The binder covers a largely helical face of a DinB-like domain-containing protein, where nonpolar side chains lie among histidines and charged groups, and extends onto the neighbouring loops. All structures and outcomes here are a model's predictions, and none has been measured in an experiment.

Target sequence: MFVPSALNQVKIAIDTSIQILNQYTESDLKIKPIESKRSLFEMCTHLSLIFHADLLILNGITEKDLHTFYIEQTPETITQIQQTMIQGYDLLSKTFLSYSNEELAEIMTAYWGISYSRFEWLLEIVAHFYHHRGQIHILLCEHIKDPSIPLFE

The 88-residue starting minibinder, which is the first lead: SDFFDDFDEDFFRRFLRRFLDDGDPDPRDLFLFIIGAELGFYYYYNNGDREAAIEEYVDFAGFSEEKAEAIRAAFYNDFDDFFFDFFE

Predicted starting complex, target first:
């Protein structure tokens, strides 16, 4: 019931994030809008990996192996960021549409000890992506330019 | 606090539990859940001013006036204490 709705909302976030990134160059994104933190480019690479990383987390990846995943898989260009988002969404969508209602109710535990059902993990992934999109979007608007992309259509 | 770290688990648990206490979320609850998740950094960026955060978000996000009023109605009330305290 709610799995297709949650995936549709993530698809909107992906499509709009791709459109937002089309408005900037890598050079634009190399700034650090908050001096002691990641550059905007680094924030965008993190955004692009959320689906892959969170799927690994809910399926029991260790903290060490997750760190290795980030080291090995971080995109290096805007095009790679966009491709990674698309591939991550396709994996997320295929994975969650394959679960029965019984499987969606199964409890999965992250390496730091927190447990959610698979359905609750999907909601975590949706929230996680939108949180970082919001972070990136306001920083783009305030520090570079408003991309003029409606965030929900 | 540091909003550039990975997504905070304690925030998500409290946020999720608020919307699942009465059973499965309906489409409106899912939309509000998503807006709340995205709005969080606007709260930090606006120095904890909830109304300023909501107004800036509505302005930059490009919502129609109808959607903007719905977001104001949902987030000027009880939801803001649950959500915004987390992003100190």
């Amino acid at each position: 019931m709610f799995v297709p709705s949650a995936l549709n909302q993530v698809k909107i976030a992906i499509d709009t994030s791709i459109q937002i990134l089309n408005q900037y160059t890598e050079s634009d994104l190399k700034i650090k809008p908050i001096e002691s933190k990641r550059s905007l480019f680094e924030m965008c690479t993190h955004l692009s990996l959320i689906f892959h990383a969170d799927l690994l987390i809910l399926n029991g990846i260790t903290e060490k192996d997750l760190h290795t995943f980030y080291i090995e898989q971080t995109p290096e260009t805007i095009t790679q960021i966009q491709q990674t988002m698309i591939q991550g969404y396709d994996l997320l969508s295929k994975t969650f549409l394959s679960y029965s209602n019984e499987e969606l109710a199964e409890i999965m535990t992250a390496y730091w000890g927190i447990s959610y059902s698979r359905f609750e993990w999907l909601l975590e992934i949706v929230a996680h992506f939108y949180h970082h999109r919001g972070q990136i979007h306001i920083l783009l608007c305030e520090h570079i330019k408003d991309p003029s992309i409606p965030l929900f259509e | 606090s540091d909003f550039f770290d990975d997504f905070d688990e304690d925030f998500f648990r409290r946020f999720l539990r608020r919307f699942l206490d009465d059973g499965d979320p309906d489409p409106r609850d899912l939309f509000l859940f998503i807006i709340g998740a995205e709005l969080g950094f606007y709260y930090y960026y606006n120095n904890g001013d909830r109304e300023a955060a909501i107004e800036e978000y509505v302005d930059f996000a490009g919502f129609s006036e109808e959607k903007a009023e719905a977001i104001r109605a949902a987030f000027y009330n009880d939801f803001d204490d649950f959500f915004f305290d987390f992003f100190e």

## Trial 1: Position 31

What does F31H do in the binder's second helix?

The variant is about as likely to bind, by the model, and the lead stays. Histidine rests against the target's F152 just as phenylalanine does, so a smaller, more polar ring seems adequate here.

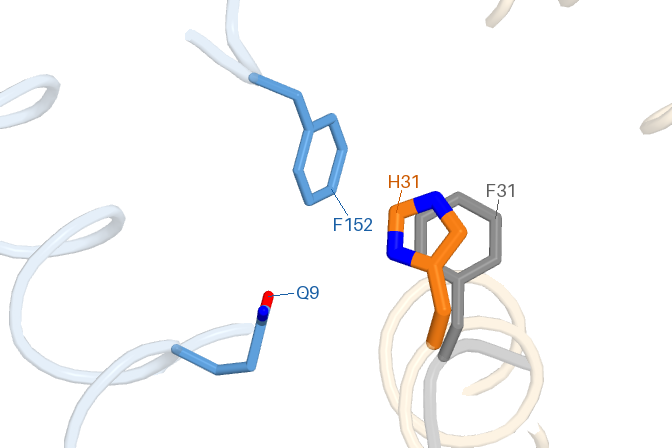
F31H near target Q9 and F152, with the old side chain gray, the new one orange and target residues blue. Each close-up shows one of several predicted models, with close polar atoms joined by dashes; the text counts only contacts that most of the models share.

## Trial 2: Positions 12 and 25

How does F12Y+P25I compare with the current lead?

Predicted binding is essentially unchanged, and neither edit is kept. In the first helix, tyrosine adds a hydrogen bond to the backbone of target E124 but gives up packing on Y116 and L123. Isoleucine, in a loop, meets target F2, which proline only grazes. Gains and losses may cancel.

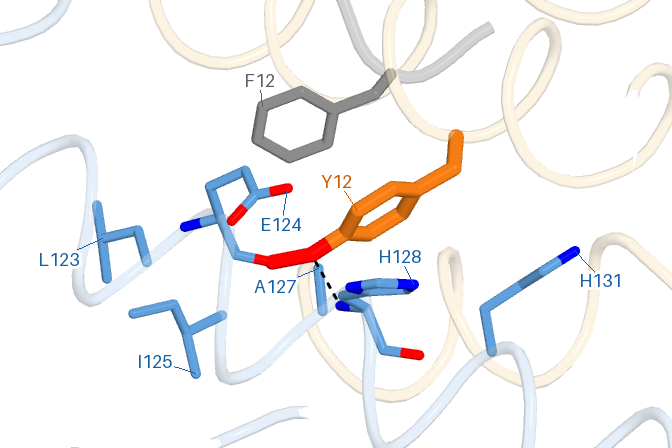
F12Y near target E124, A127 and H131, with the old binder overlaid on the new pose.

## Trial 3: Position 27

What follows from P27E, early in the second helix?

By the model, the design is more likely to bind, and it becomes the current lead. Proline only brushes target F2, whereas glutamate hydrogen-bonds to target S5. A flexible acceptor that can reach the serine hydroxyl plausibly explains the gain.

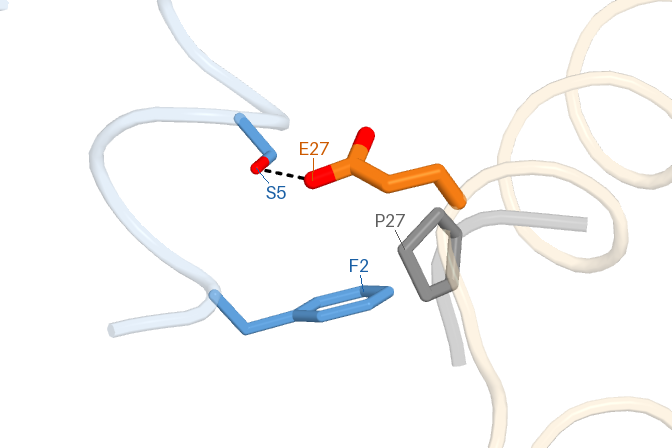
P27E beside target F2 and S5.

## Trial 4: Position 38

What is the effect of E38W, midway along the second helix?

This variant is far less likely to bind, by the model, and is dropped. The lead's glutamate forms a salt bridge with target R133, hydrogen-bonds to the backbone of G134 and packs against Y130 and G134. Tryptophan cannot supply that charge, but the model finds no reliable placement for the variant, so its contacts are unknown.

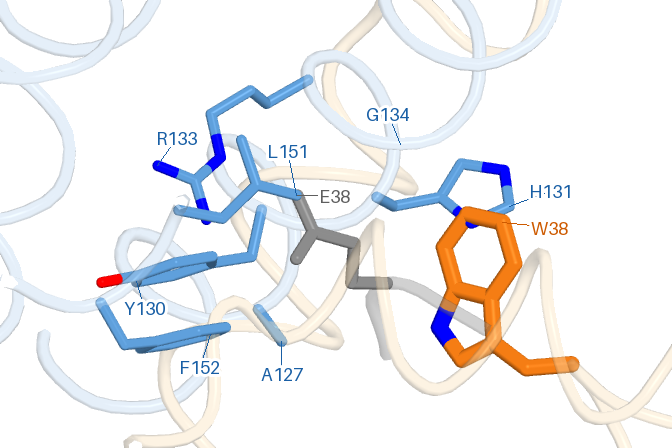
E38W near target Y130, R133 and G134, with the variant overlaid on the earlier design's pose.

## Trial 5: Position 38 again

How does E38S fare?

It too is far less likely to bind, by the model, and the lead stands. Serine only skims target Y130, H131 and G134, losing the salt bridge and hydrogen bond. Since a small and a large replacement both fare badly, glutamate's charge and reach are probably what matter.

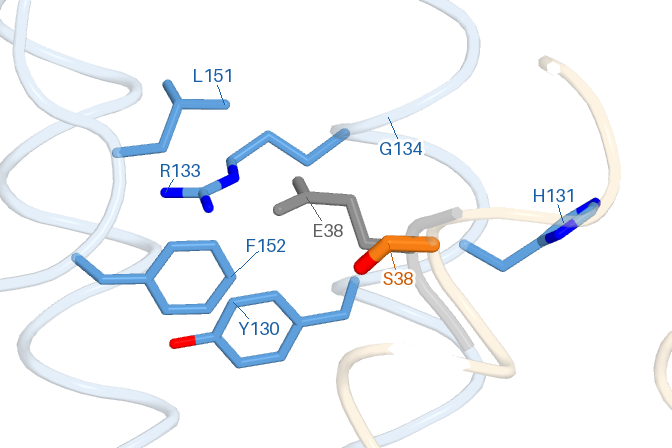
E38S near target Y130, R133 and G134.

## Trial 6: Positions 16 and 60

What happens with L16F+F60N?

The predicted chance of binding hardly moves, so the pair is set aside. In the first helix, F16 keeps target Y116 and L123 and exchanges E120 for E124. In the third, N60 touches target H137 and C141 as phenylalanine does, suggesting that a ring is optional there. Binder E9 also trades its hydrogen bond to target W112 for bonds to H46, H128 and H132, with no net benefit.

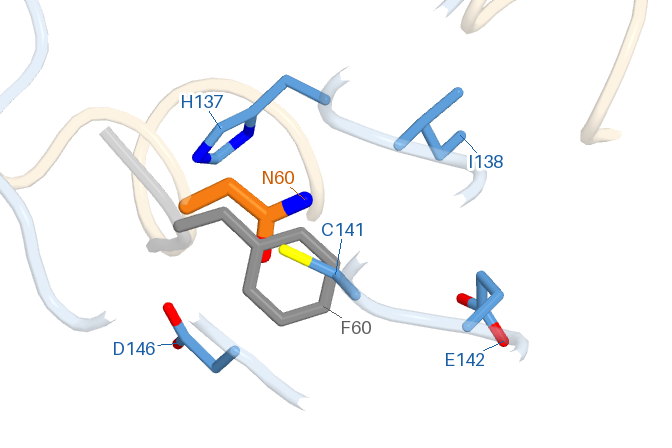
F60N beside target H137 and C141.

## Trial 7: Positions 7 and 9

Where does F7L+E9D leave the design?

It is about as likely to bind, by the model, and the lead is unchanged. The loop leucine keeps target H131 but loses A127 and H128. The shorter aspartate loses glutamate's hydrogen bond to target W112 and its packing on I114. These contacts appear dispensable in this pose.

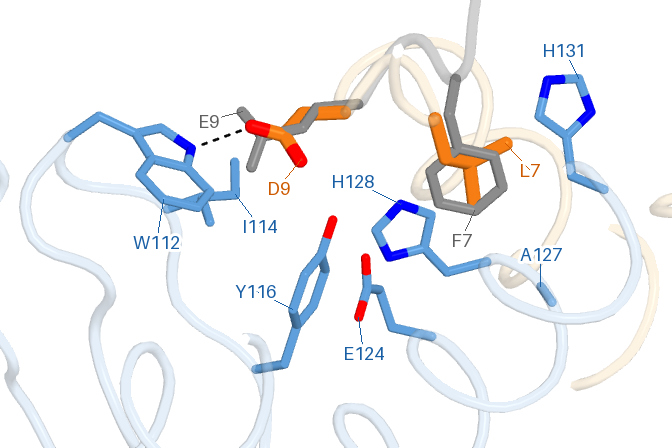
F7L and E9D near target W112, I114, H128 and H131.

## Trial 8: Positions 34 and 42

What does I34T+Y42I do to the second helix's grip?

The model rates the variant less likely to bind, and it is discarded. Isoleucine 34 lies against target Q9, V126, Y130 and F152, while threonine keeps only Q9 and Y130. At 42, isoleucine keeps target I138 but loses tyrosine's G134 contact and hydrogen bond to H137. Either loss could be responsible.

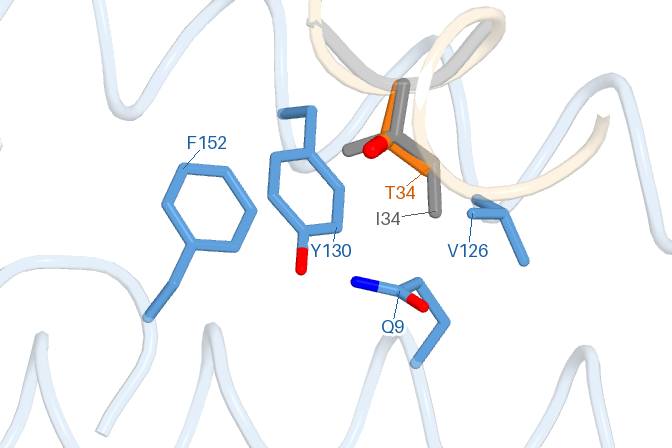
I34T among target Q9, V126, Y130 and F152.

## Trial 9: Position 30

How does the interface respond to L30Y?

The design becomes less likely to bind, by the model, so leucine stays. The side chain's contact moves from target S5 to L123, and binder E27 loses its hydrogen bond to S5. Binder F19 also loses target F2 and L123. The larger ring may unsettle this end of the interface.

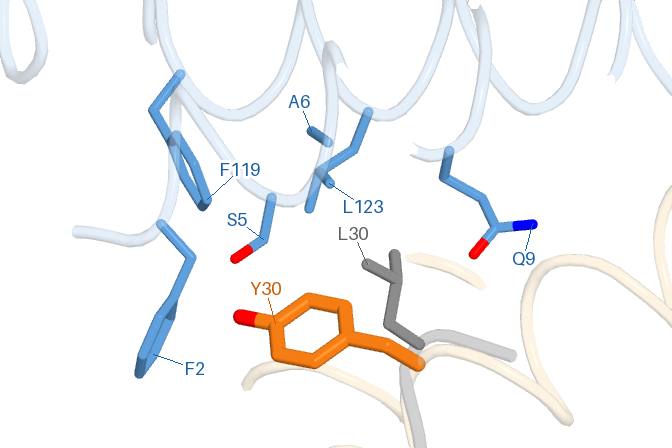
L30Y near target F2, S5 and L123.

## Trial 10: Positions 34 and 50

What comes of I34K+R50K?

The pair is far less likely to bind, by the model, and is not kept. K34 hydrogen-bonds to target Q9 and retains Y130 and F152, but loses V126. Neither residue at 50, in the third helix, has lasting contact with the target. A charge in a largely nonpolar patch is the likelier cause, though it is not tested alone.

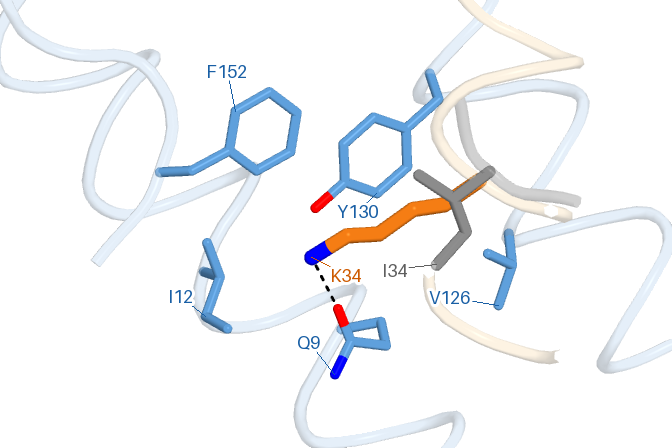
I34K among target Q9, V126, Y130 and F152.

## Trial 11: Positions 37 and 62

How does A37L+G62R turn out?

This design is more likely to bind, by the model, and takes over as the current lead. L37, in the second helix, touches target A127 as alanine does. In the loop after the third helix, glycine scarcely reaches target P150, whereas arginine packs on S148 and P150 and forms a salt bridge with D146. That charge pairing is an appealing explanation, but the edits come together and the whole pose shifts, so neither can take sole credit.

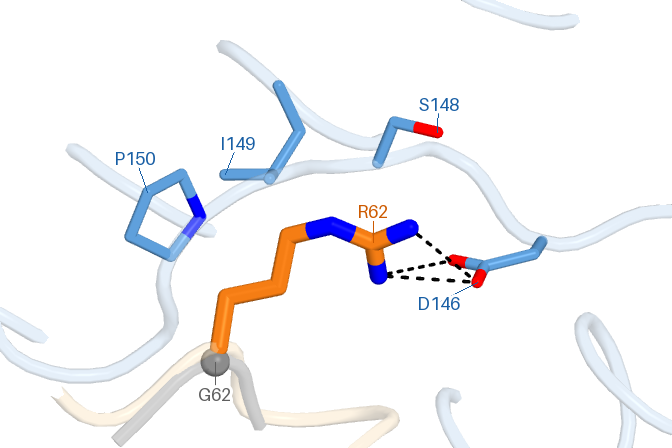
G62R beside target D146, S148 and P150.

## Trial 12: Position 12

What does F12Y do by itself in the shifted pose?

It leaves the design less likely to bind, by the model, and the lead holds. Phenylalanine now packs on target E124, A127, H128 and H131. Tyrosine keeps only A127 and H131 and makes no hydrogen bond to the target, so its hydroxyl seems to bring no compensation.

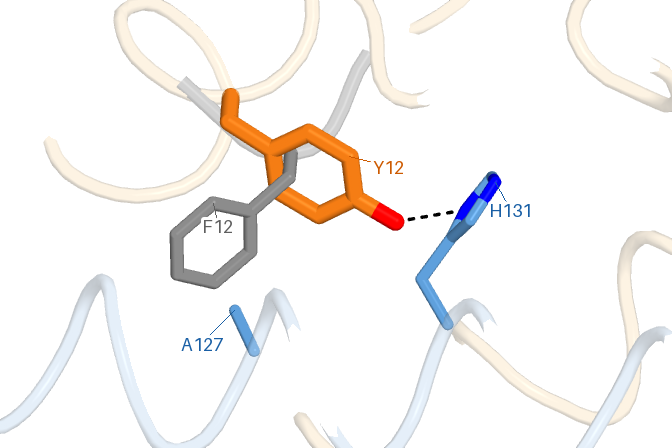
F12Y near target A127 and H131, with the old binder overlaid on the new pose.

## Trial 13: Positions 6 and 12

And what about D6A+F12Y?

By the model, this combination is more likely to bind, and both edits enter the current lead. Y12 keeps all four of phenylalanine's contacts and hydrogen-bonds to target E124 and H128. Binder D2 gains a salt bridge with target K37. Position 6 has no stable target contact before or after, yet D6A is the only difference from trial 12. It may let the opening loop settle in a way that suits tyrosine, though its effect without F12Y is unknown.

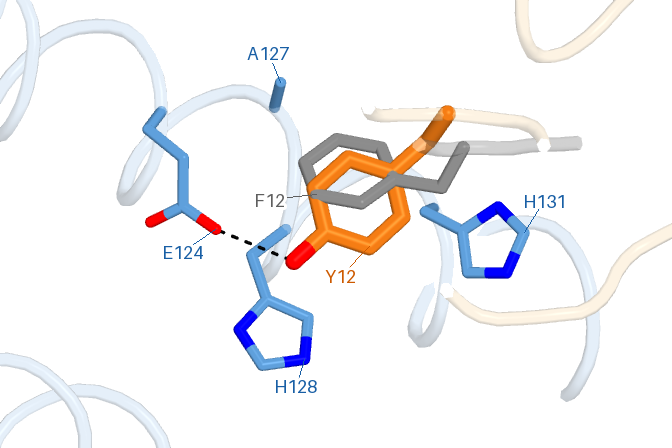
F12Y among target E124, A127, H128 and H131.

## Trial 14: Positions 7 and 41

What is the result of F7Y+F41N?

The variant is less likely to bind, by the model, and goes no further. Y7 packs on target Q135 but loses the backbone hydrogen bonds F7 makes to H131 and Q135. In the second helix, F41 spans target H131, G134, Q135 and I138. Asparagine bonds to the H131 backbone but loses packing on H131 and I138. Both edits could contribute.

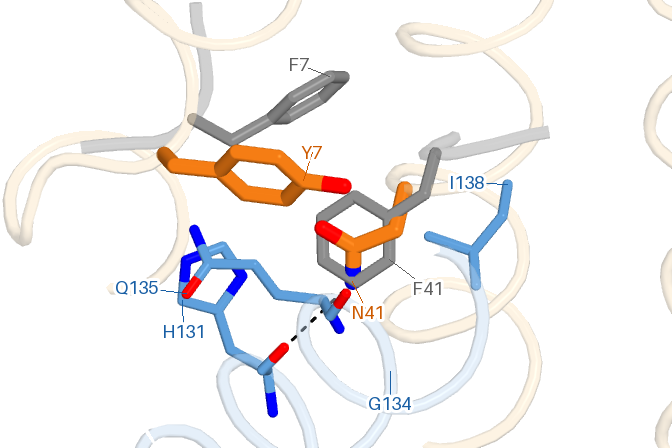
F41N and F7Y near target H131, Q135 and I138.

## Trial 15: Positions 12 and 61

How does Y12S+A61I measure up?

The model finds it far less likely to bind, and the lead remains. Serine keeps only target H131, giving up both hydrogen bonds and most of the ring's packing. I61, in the third helix, preserves the backbone hydrogen bond with target L151 and adds F152, although binder R62 loses its bond to target S148. Losing the ring probably costs most, but isoleucine may share the blame.

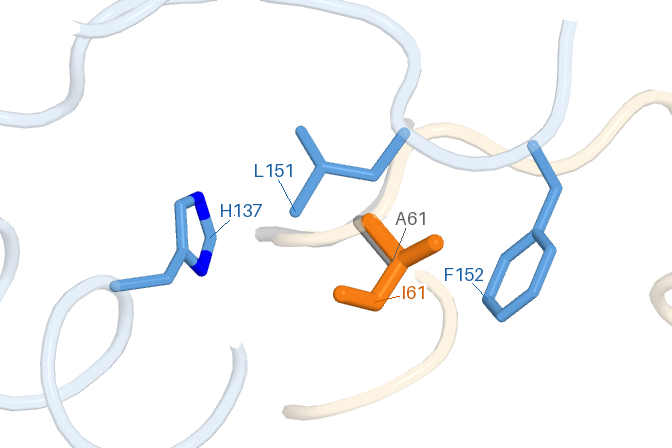
A61I beside target L151 and F152.

## Trial 16: Position 41

What changes with F41E?

The design is less likely to bind, by the model, so phenylalanine is retained. Glutamate hydrogen-bonds to target H131 but, like asparagine, loses packing on H131 and I138. The salt bridge from binder D2 to target K37 also disappears. This single edit suggests that a polar bond cannot replace the ring's broad contact.

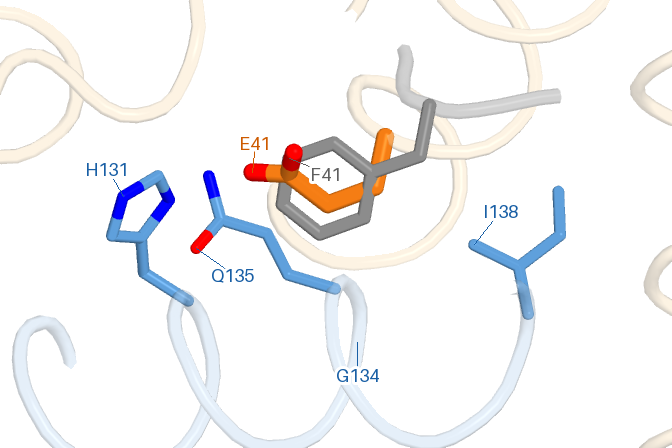
F41E near target H131, G134, Q135 and I138.

## Trial 17: Positions 13 and 41

What does R13T+F41Y bring?

It is far less likely to bind, by the model, and is not adopted. In the first helix, threonine loses arginine's salt bridge with target E124 and its packing on W112. Y41 keeps all four ring contacts and adds a hydrogen bond to target H131, while binder F7 loses its backbone bond to Q135. The missing arginine is the likelier cause, though tyrosine is not tested separately.

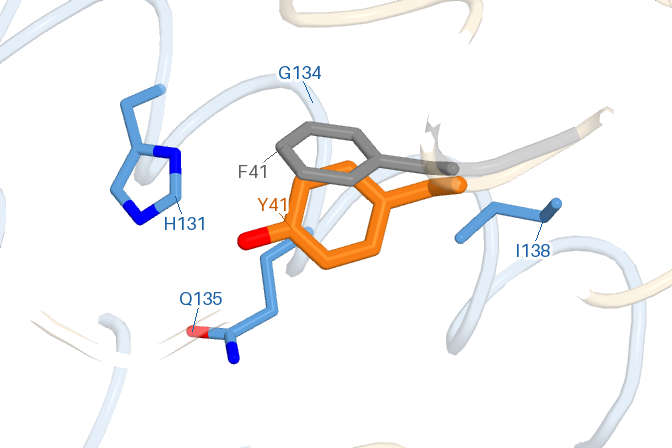
F41Y near target H131, G134, Q135 and I138.

## What the target wants

The best design comes from trial 13 and carries D6A+F12Y+P27E+A37L+G62R. By the model, it is far more likely to bind than the start, and its interface is predicted with confidence.

Final sequence: SDFFDAFDEDFYRRFLRRFLDDGDPDERDLFLFIIGLELGFYYYYNNGDREAAIEEYVDFARFSEEKAEAIRAAFYNDFDDFFFDFFE

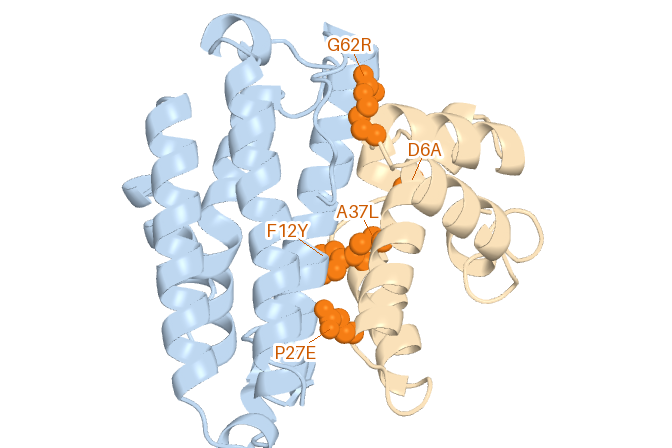
The final complex, with the target pale blue, the binder pale orange and side chains that differ from the start shown as orange spheres.

The predictions favor an interface built around the binder's second helix. Position 38 needs glutamate facing target R133, and position 27 benefits from an acceptor for target S5. Between and beyond these, nonpolar residues do best: leucine at 30, isoleucine at 34 against target Y130 and F152, and phenylalanine at 41 across target H131 to I138.

On the flanks, the evidence comes mostly from paired edits. It favors arginines at 13 and 62, opposite target E124 and D146, and an aromatic ring at 12, where tyrosine helps only alongside D6A. Positions 16, 31 and 60 appear more tolerant.

The predictions argue against replacing E38, enlarging L30 to tyrosine, shrinking the side chains at 12 or 13, and putting small polar or charged residues at 34 or 41, where a new hydrogen bond does not appear to repay lost packing.